Antibody Fv designs against a bacterial acyl carrier protein

Target, acyl carrier protein: MDRNDVSSTVFECLAAVLEIDASTISESQRFAEDLDADSIALVEFVFDLEEQFRKSAGDFAVNDDDLAELKTVGSVVDYVHAALSK

Starting Fv, numbered sequentially along each chain: VH: QVQLQQSGAELVRPGTSVKVSCKASGYTSKLFLSEWIKQRPGQGLEWIGVINLLDGDANYNEKFRVKATLTADKSSSTAYMQLSSLTSDDSAVYFCARWPFDYWGQGTLVTVSA VL: DIVMTQAAPSVPVTPGESVSISCRSSKSPVGSYGNSFLFWFLQRPGQSPQVLIYRISERASGVPDRFSGSGSGTAFTLRISRVEAEDVGVYYCMQKSRRPRTFGSGTRLEIK

Here is the predicted structure of the unmutated complex.
């Protein structure tokens, strides 16, 4: 998948979990400070993301230790894109 | 296989507190949301709240915000729910489950008796 | 809170026949983006609930294909074809799109 396809899927998953319009999301936004996402919403988001990318691109999982370092939407897009490009 | 083992049945008096545990075992990710659900005898299911076992962050159904307190022990993969100021309305089976509800504990019967 | 209504408290069925169980929500549990977070559970007598259906229509692992879910907007249906004795229990719908998570009141399936 190219990065734009990854970004679109990430935005749709996040928008669904947060109950916001995906068009209002940008890669520079921080989950806690800009989107008011709590850690519960973020875990729900990760499960939804894993489900979507397994359907689309085969096996995919987010490493639990990596998750704590992903503070912005763009960092998740980069993480997923890098994982799928291996 | 993931298993959720809950603590045993409780018989308690009105006005006291009780603490129910839910220990996760088997294949367990650090990403674990412990969901808590109440079922009174012959009644339906009510969602109490959820706790993230990694960081202890919790969210509650407002109906239960004063009644229930969720805590977590990350090192033992155990969630706890404390019910305070018990009344007969609190007599129920309490379940834990993991998001997305694919695994459930066996339930803990709490009986509040004068 | 979104109220989930299961109008029928019980539904009798003859083994081998099909049955539908209805669930209505007071507001759509589908978010602005069309994602659906409507679940179906079965609680067999003396057991913990088990998930049958995710996202309106996606069967959970190990659930037979005679269970199917459908619906849109505020109206949802669980269909069980070729009902078996092991299907006896109480069926609950649940929405998770909006906090708090809320369950329907339950529909008991009874074999005639």
């Amino acid at each position: 998948m190219d990065r734009n396809d990854v970004s679109s899927t990430v935005f749709e998953c996040l928008a669904a979990v947060l109950e916001i319009d995906a068009s209002t999301i940008s890669e520079s936004q921080r989950f806690a400070e800009d989107l008011d996402a709590d850690s519960i919403a973020l875990v729900e988001f990760v499960f939804d993301l894993e489900e979507q990318f397994r359907k689309s691109a085969g096996d995919f999982a987010v490493n639990d230790d990596d998750l704590a370092e992903l503070k912005t939407v763009g960092s998740v897009v980069d993480y997923v894109h890098a994982a799928l490009s291996k | 296989q993931v298993q959720l083992q809950q603590s045993g049945a409780e018989l308690v008096r009105p006005g006291t507190s009780v603490k129910v545990s839910c220990k996760a075992s088997g294949y367990t990710s650090k990403l674990f949301l412990s969901e808590w659900i109440k079922q009174r005898p012959g009644q339906g299911l009510e969602w109490i709240g959820v706790i993230n076992l990694l960081d202890g962050d919790a969210n509650y159904n407002e109906k239960f915000r004063v009644k229930a307190t969720l805590t977590a022990d990350k090192s033992s993969s155990t969630a706890y729910m404390q019910l305070s100021s018990l009344t007969s309305d609190d007599s129920a089976v309490y379940f834990c489950a993991r998001w997305p509800f694919d695994y459930w504990g066996q339930g803990t019967l709490v009986t509040v008796s004068a | 809170d979104i109220v989930m209504t299961q109008a029928a408290p019980s539904v009798p069925v003859t083994p081998g026949e099909s049955v539908s169980i209805s669930c209505r929500s007071s507001k759509s549990p589908v978010g602005s983006y069309g994602n659906s977070f409507l679940f179906w559970f079965l609680q067999r007598p003396g057991q913990s609930p088990q998930v049958l259906i995710y996202r309106i229509s996606e069967r959970a692992s190990g659930v037979p294909d005679r269970f199917s879910g459908s619906g849109s907007g505020t109206a949802f249906t669980l269909r069980i074809s070729r009902v078996e004795a092991e299907d006896v229990g109480v069926y609950y719908c649940m929405q998770k799109s909006r906090r708090p998570r809320t369950f329907g009141s339950g529909t008991r399936l009874e074999i005639k």

All structures and effects were computed rather than measured, with each effect obtained by comparing scores for predicted interfaces.

1. The first mutant combined VH V50W, VL S32H and VL Y33R. VH V50 had rested against target I40, VL Y33 had grazed target A16, and VL S32 had no lasting contact. It ranked far worse than the starting design, which remained the incumbent. No reliable binding mode emerged; tryptophan may have crowded I40, but the edits could not be separated.

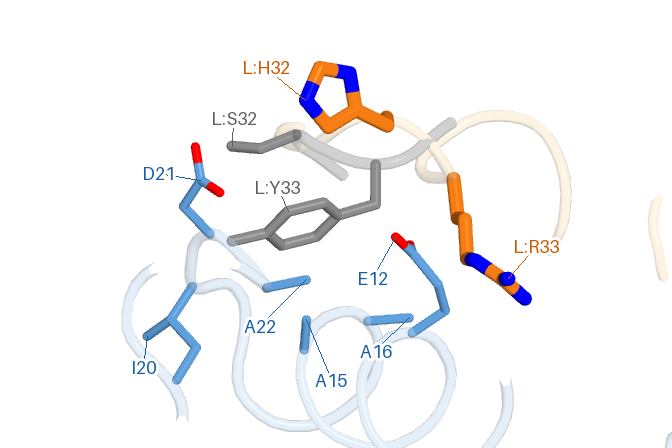
VL Y33R and S32H near target E12, A15, A16 and I20, with old side chains gray, new ones orange and target residues blue. Only one of the repeated predictions is pictured each time, with dashes for its possible hydrogen bonds; the text follows the consensus of the predictions, so the two can differ.

2. VL N35Y, K96R and R101H were made together. In CDR-L3, K96 and R101 had formed salt bridges with target E44, while N35 had no regular partner. The mutant underperformed in silico. R96 kept its bridge, but H101 and Y35 engaged nothing consistently, and VL R99 lost target D38. Mostly neutral histidine was probably a poor substitute for arginine beside this acidic surface.

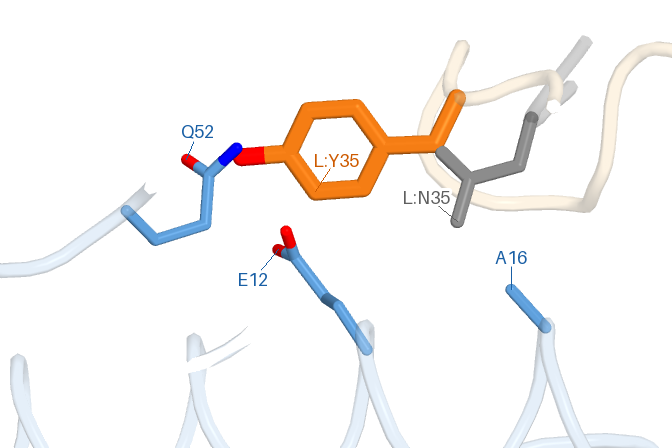
VL N35Y with target E12, A16 and Q52.

3. VH L33E and W99R replaced residues that had lain against target I40 and V43, and E44 and F47, respectively. The pair was computed to be unfavorable. VH R99 still reached F47, but VH E33 sat against the like-charged target E44, and VH K30 lost its bridge to target D65. Repulsion and lost hydrophobic cover were plausible causes.

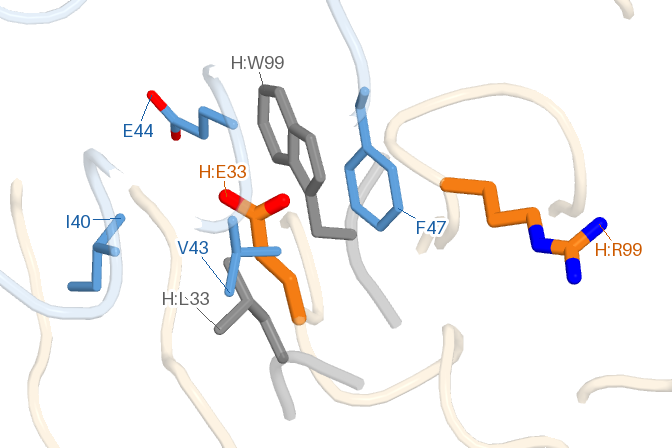
VH L33E and W99R with target I40, V43, E44 and F47.

4. VH W99Y was paired with VL R55K. The tryptophan had covered target E44 and F47, and the arginine had bridged to target D48 and E51. This mutant ranked better and became the incumbent. Y99 kept the packing and added a hydrogen bond to D48, while VL K55 lay along target E51 and Q52, bonding to the E51 backbone. An aromatic ring with a hydroxyl may have suited this partly acidic patch, though neither edit was tested alone.

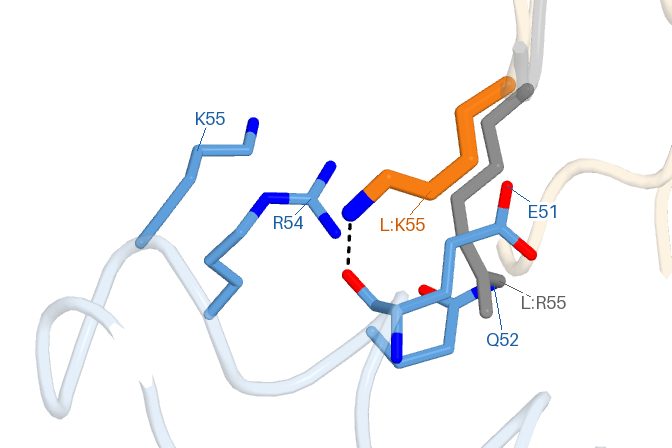
VL R55K with target E51, Q52, R54 and K55, the old binder superimposed on the new pose.

5. Next came VH L33R, VH D55S and VL K96R. In the incumbent's model, L33 had touched target I40, V43 and E44, D55 had hydrogen-bonded to target S39, and K96 had paired with target D48 and E51. The mutant was far inferior by the score and could not be placed reliably. Burying arginine against I40 and V43 was one possible cause.

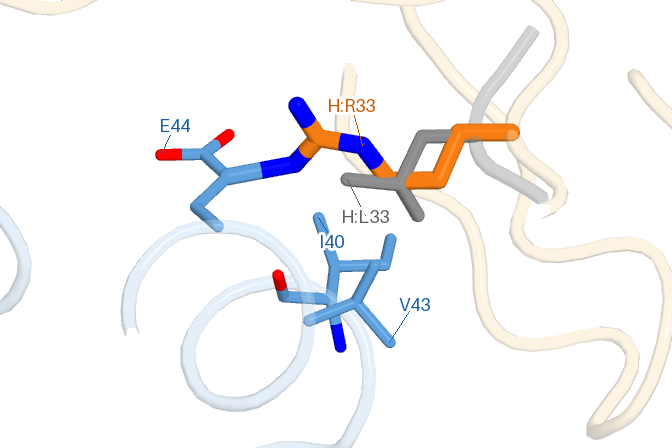
VH L33R with target I40, V43 and E44.

6. VL G31T altered a CDR-L1 glycine that had only brushed target E12. It outperformed the incumbent in silico and was carried forward. T31 settled against target A16, neighboring VL V30 gained packing and a backbone hydrogen bond with target E19, and the bridge from VH K30 to target D65 returned. Threonine likely added surface and steadied the loop.

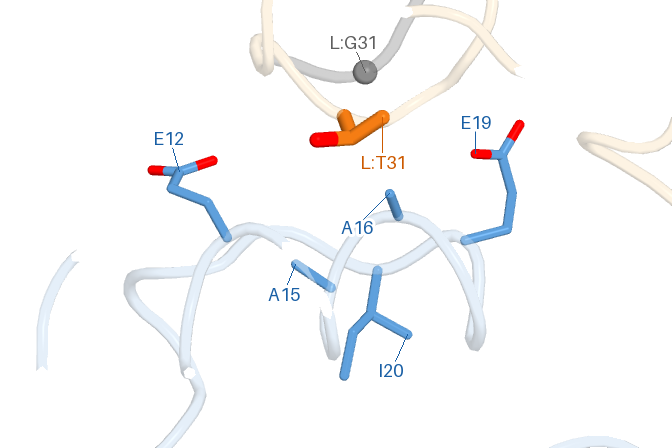
VL G31T with target E12, A15, A16, E19 and I20, the old binder overlaid on the new pose.

7. This mutant carried VH S34A, VL K55R and VL E58D. S34 had no persistent contact, VL K55 had bridged to target E51, and VL E58 had paired with target K55 close to E51. It ranked worse. D58 kept the pairing, R55 bonded to the target D48 backbone, and VL V30 left target E19 and I20. The contacts did not single out a responsible edit.

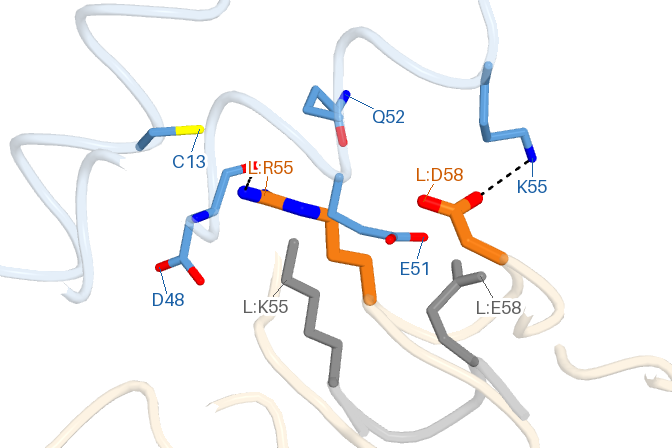
VL K55R and E58D with target C13, D48, E51, Q52 and K55.

8. VL R99K changed the residue that had formed a salt bridge with target D38. The edit was expected to hurt. K99 made a backbone hydrogen bond to target E19 but missed D38, and VL V30 lost E19. Since the charge was conserved, arginine's reach and broad guanidinium group probably mattered.

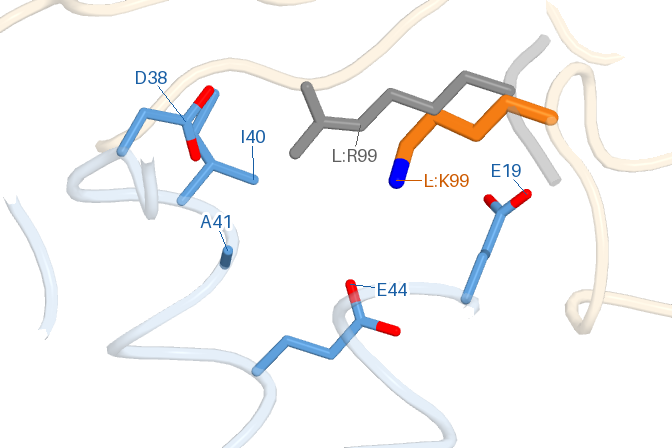
VL R99K with target E19, D38, I40, A41 and E44.

9. VH Y99W, VL T31N and VL R99Y were combined. VH Y99 had touched target E44, F47 and D48, VL T31 had met A16, and VL R99 had bridged to D38. By the score, the result was inferior. W99 kept the packing without the D48 hydrogen bond, while N31 and VL Y99 made only glancing contacts. Losing the D38 bridge again may have contributed.

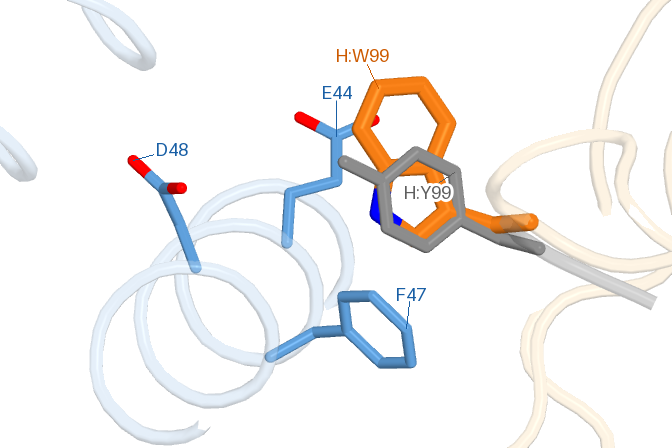
VH Y99W with target E44, F47 and D48.

10. VH L33Y enlarged the leucine that had sat on target I40 and V43. It was computed to be strongly unfavorable. Y33 reached target V43, E44 and F47 and hydrogen-bonded to E44, but gave up I40; VH L31 also lost V43. The rigid ring apparently disrupted a close aliphatic fit.

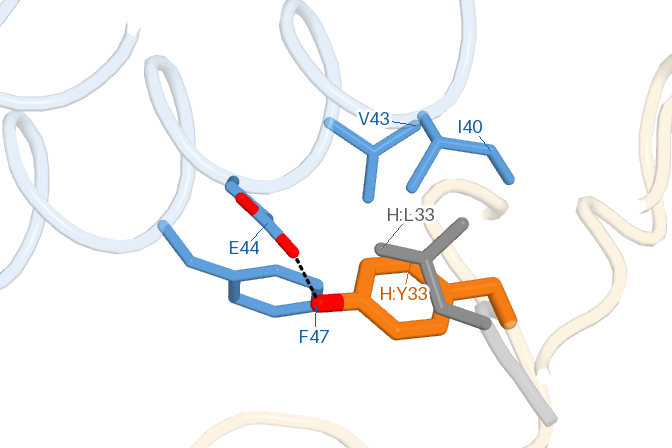
VH L33Y with target I40, V43, E44 and F47.

11. VL E58D was tested alone, shortening the acid that had paired with target K55 near E51. The ranking was essentially unchanged, and the incumbent stayed. D58 lost the salt bridge and remained near E51, suggesting that this bridge contributed little.

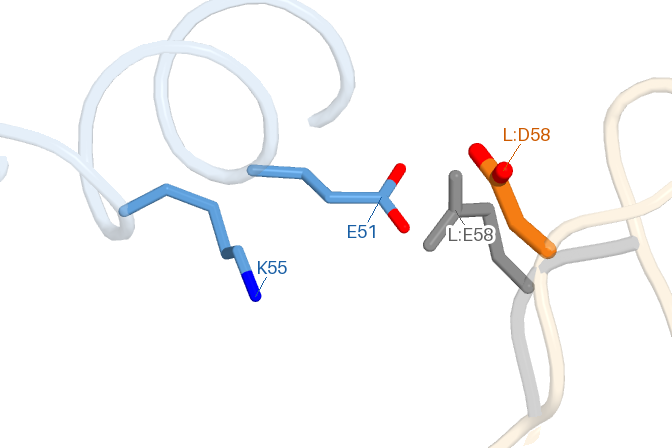
VL E58D with target E51 and K55.

12. VH D57F replaced an aspartate that had hydrogen-bonded to target S39 beside the like-charged D38. It was computed to be neutral and was not kept. F57 leaned on target D38 and I40, so new packing and relief of repulsion may have just offset the lost bond.

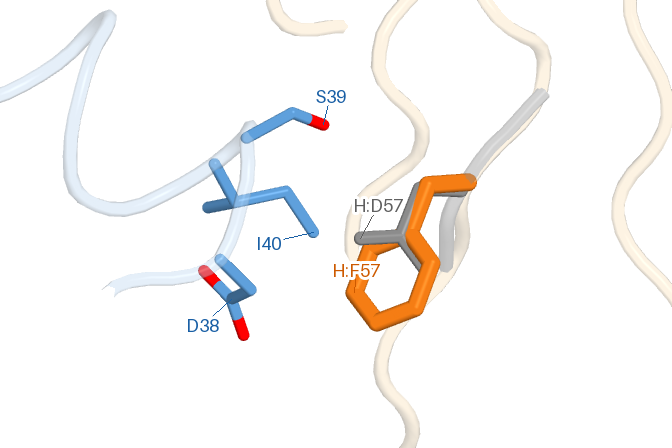
VH D57F with target D38, S39 and I40.

13. VH V50Y changed the valine in contact with target I40. This mutant ranked much worse. Y50 kept I40 and hydrogen-bonded to target E44, yet VL V30 came away from target E19 and I20. Together with the V50W mutant, this suggested that a large ring here shifted the target out of its fit.

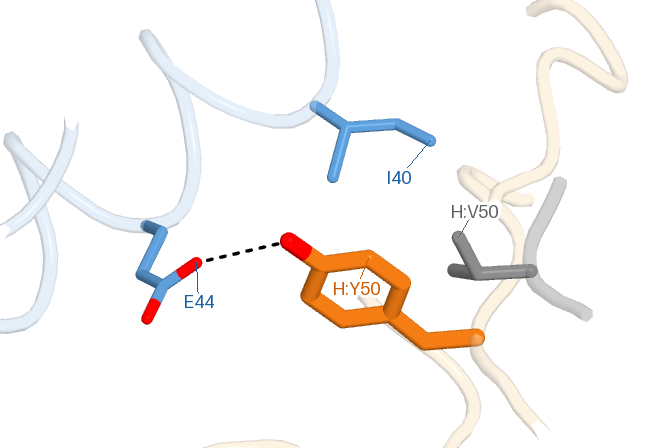
VH V50Y with target I40 and E44.

14. VH S29N and D55L accompanied VL E58D. S29 and D55 had hydrogen-bonded to target D64 and S39, respectively, and E58 had bridged to target K55. The set underperformed in silico. N29 touched D64 without bonding, L55 scarcely reached S39, and D58 kept the bridge. As E58D alone had been neutral, the lost VH hydrogen bonds were the likelier cause.

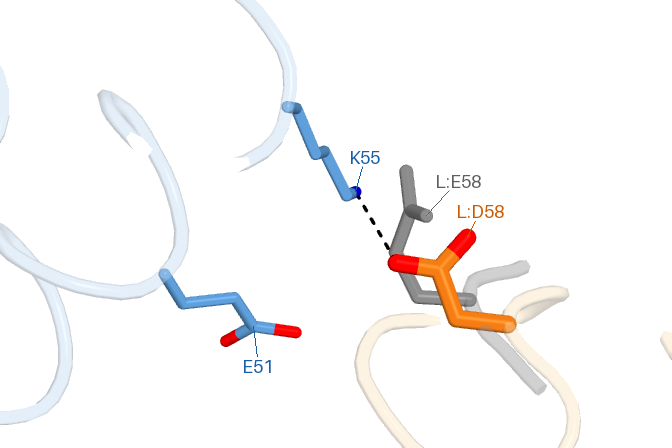
VL E58D with target E51 and K55.

15. VH K30Y, VL Y33N and VL S97Q followed. K30 had engaged target D64 and bridged to D65, Y33 had contacted target E12 and Q52, and S97 had skimmed target E19. The combination was expected to hurt. Y30 retained only the backbone bond to D64, N33 made faint contacts, and Q97 bonded to the target A16 backbone. That gain probably did not repay the lost charge pair and packing.

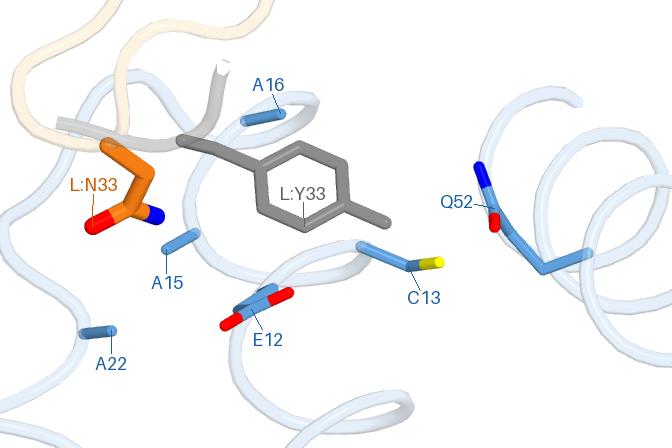
VL Y33N with target E12, C13, A15, A16, A22 and Q52.

16. VH L54E, VL K55R and VL P100S were introduced together. Only VL K55 had a consistent partner, target E51. The mutant was superior by the score, and all three edits entered the incumbent. R55 bridged to target D48 and touched Q52, VL K27 gained a bridge to target E19, and VH Y99 lost its D48 bond. VH E54 and VL S100 stayed clear of the target but may have acted through loop shape. R55 could not take sole credit, having also appeared in the unfavorable mutant 7.

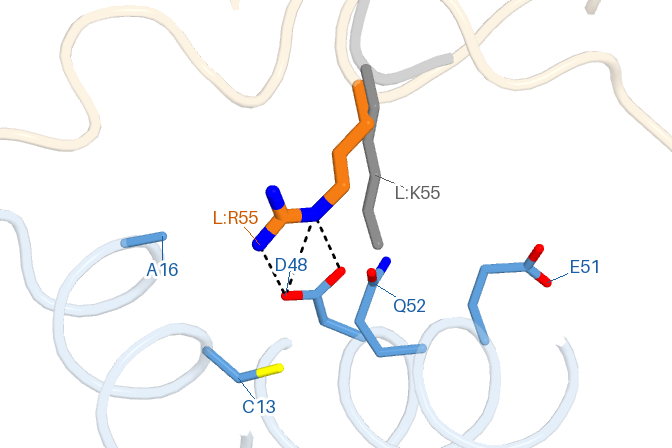
VL K55R with target C13, A16, D48, E51 and Q52.

17. VH Y99W and VL T31G, both reversions, were joined by VL Y33N. Y99 had covered target E44 and F47, T31 had met E19 and I20, and Y33 had spanned E12, A15 and A16. The mutant ranked about level with the incumbent, which was retained. W99 preserved the packing, whereas G31 and N33 largely let go. New hydrogen bonds from VL K96 and R98 to the target backbone at V17 and L35, respectively, may have compensated.

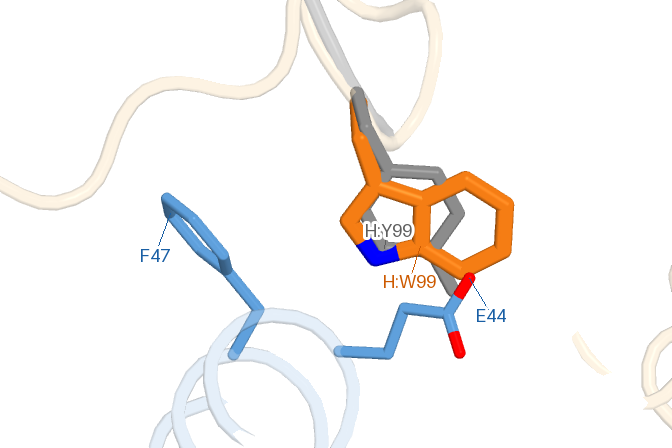
VH Y99W with target E44 and F47.

18. VH L33M substituted the leucine against target I40 and V43. It made no appreciable difference in silico and was not adopted. M33 kept both contacts, consistent with a site that accepted a flexible nonpolar chain of similar size.

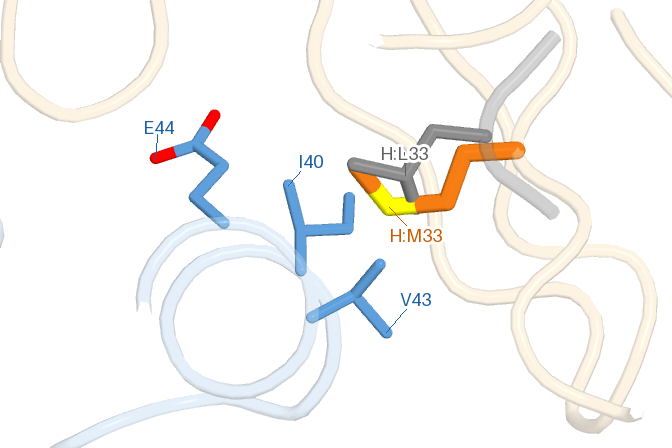
VH L33M with target I40, V43 and E44.

The best design was mutant 16, which ranked far better than the start and had a confidently predicted interface. It carried VH L54E and W99Y and VL G31T and P100S, with VL position 55 back at arginine.

Final Fv: VH: QVQLQQSGAELVRPGTSVKVSCKASGYTSKLFLSEWIKQRPGQGLEWIGVINLEDGDANYNEKFRVKATLTADKSSSTAYMQLSSLTSDDSAVYFCARYPFDYWGQGTLVTVSA VL: DIVMTQAAPSVPVTPGESVSISCRSSKSPVTSYGNSFLFWFLQRPGQSPQVLIYRISERASGVPDRFSGSGSGTAFTLRISRVEAEDVGVYYCMQKSRRSRTFGSGTRLEIK

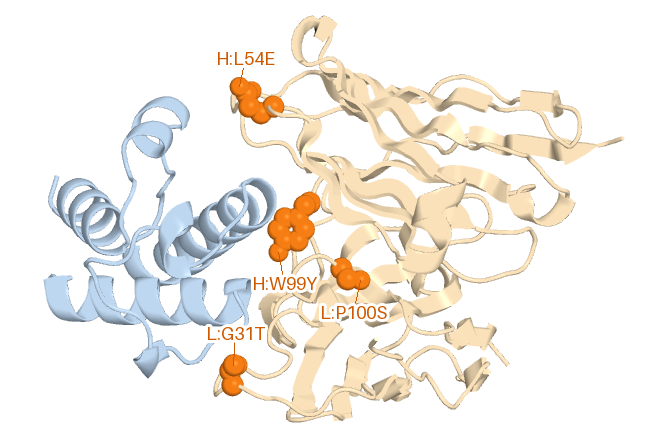
The final complex, with the target pale blue, the binder pale orange and side chains that differ from the start as orange spheres.

The predictions favored modest nonpolar side chains over the target's I40, V43 and V46 patch, supplied by VH L31, V50 and leucine or methionine at VH 33. Target F47 was suited by tyrosine or tryptophan at VH 99. The surrounding acids were best matched by positive charges: arginine specifically at VL 99 for D38, VL K96 and R101 for E44, VL R55 for D48, and VH K30 for D65, though only VL 99 was tested alone.

Small polar residues at VH 29, 52 and 55 provided hydrogen bonds to target D64 and S39. Threonine at VL 31 helped near target A16 to I20, but appeared dispensable in a later combination. VH 57 and VL 58 tolerated the single edits tried. The predictions argued most strongly against large aromatics at VH 33 and 50, even when they added a hydrogen bond. Mutants that put a charge at VH 33 or gave up the salt bridge to D38 were also disfavored.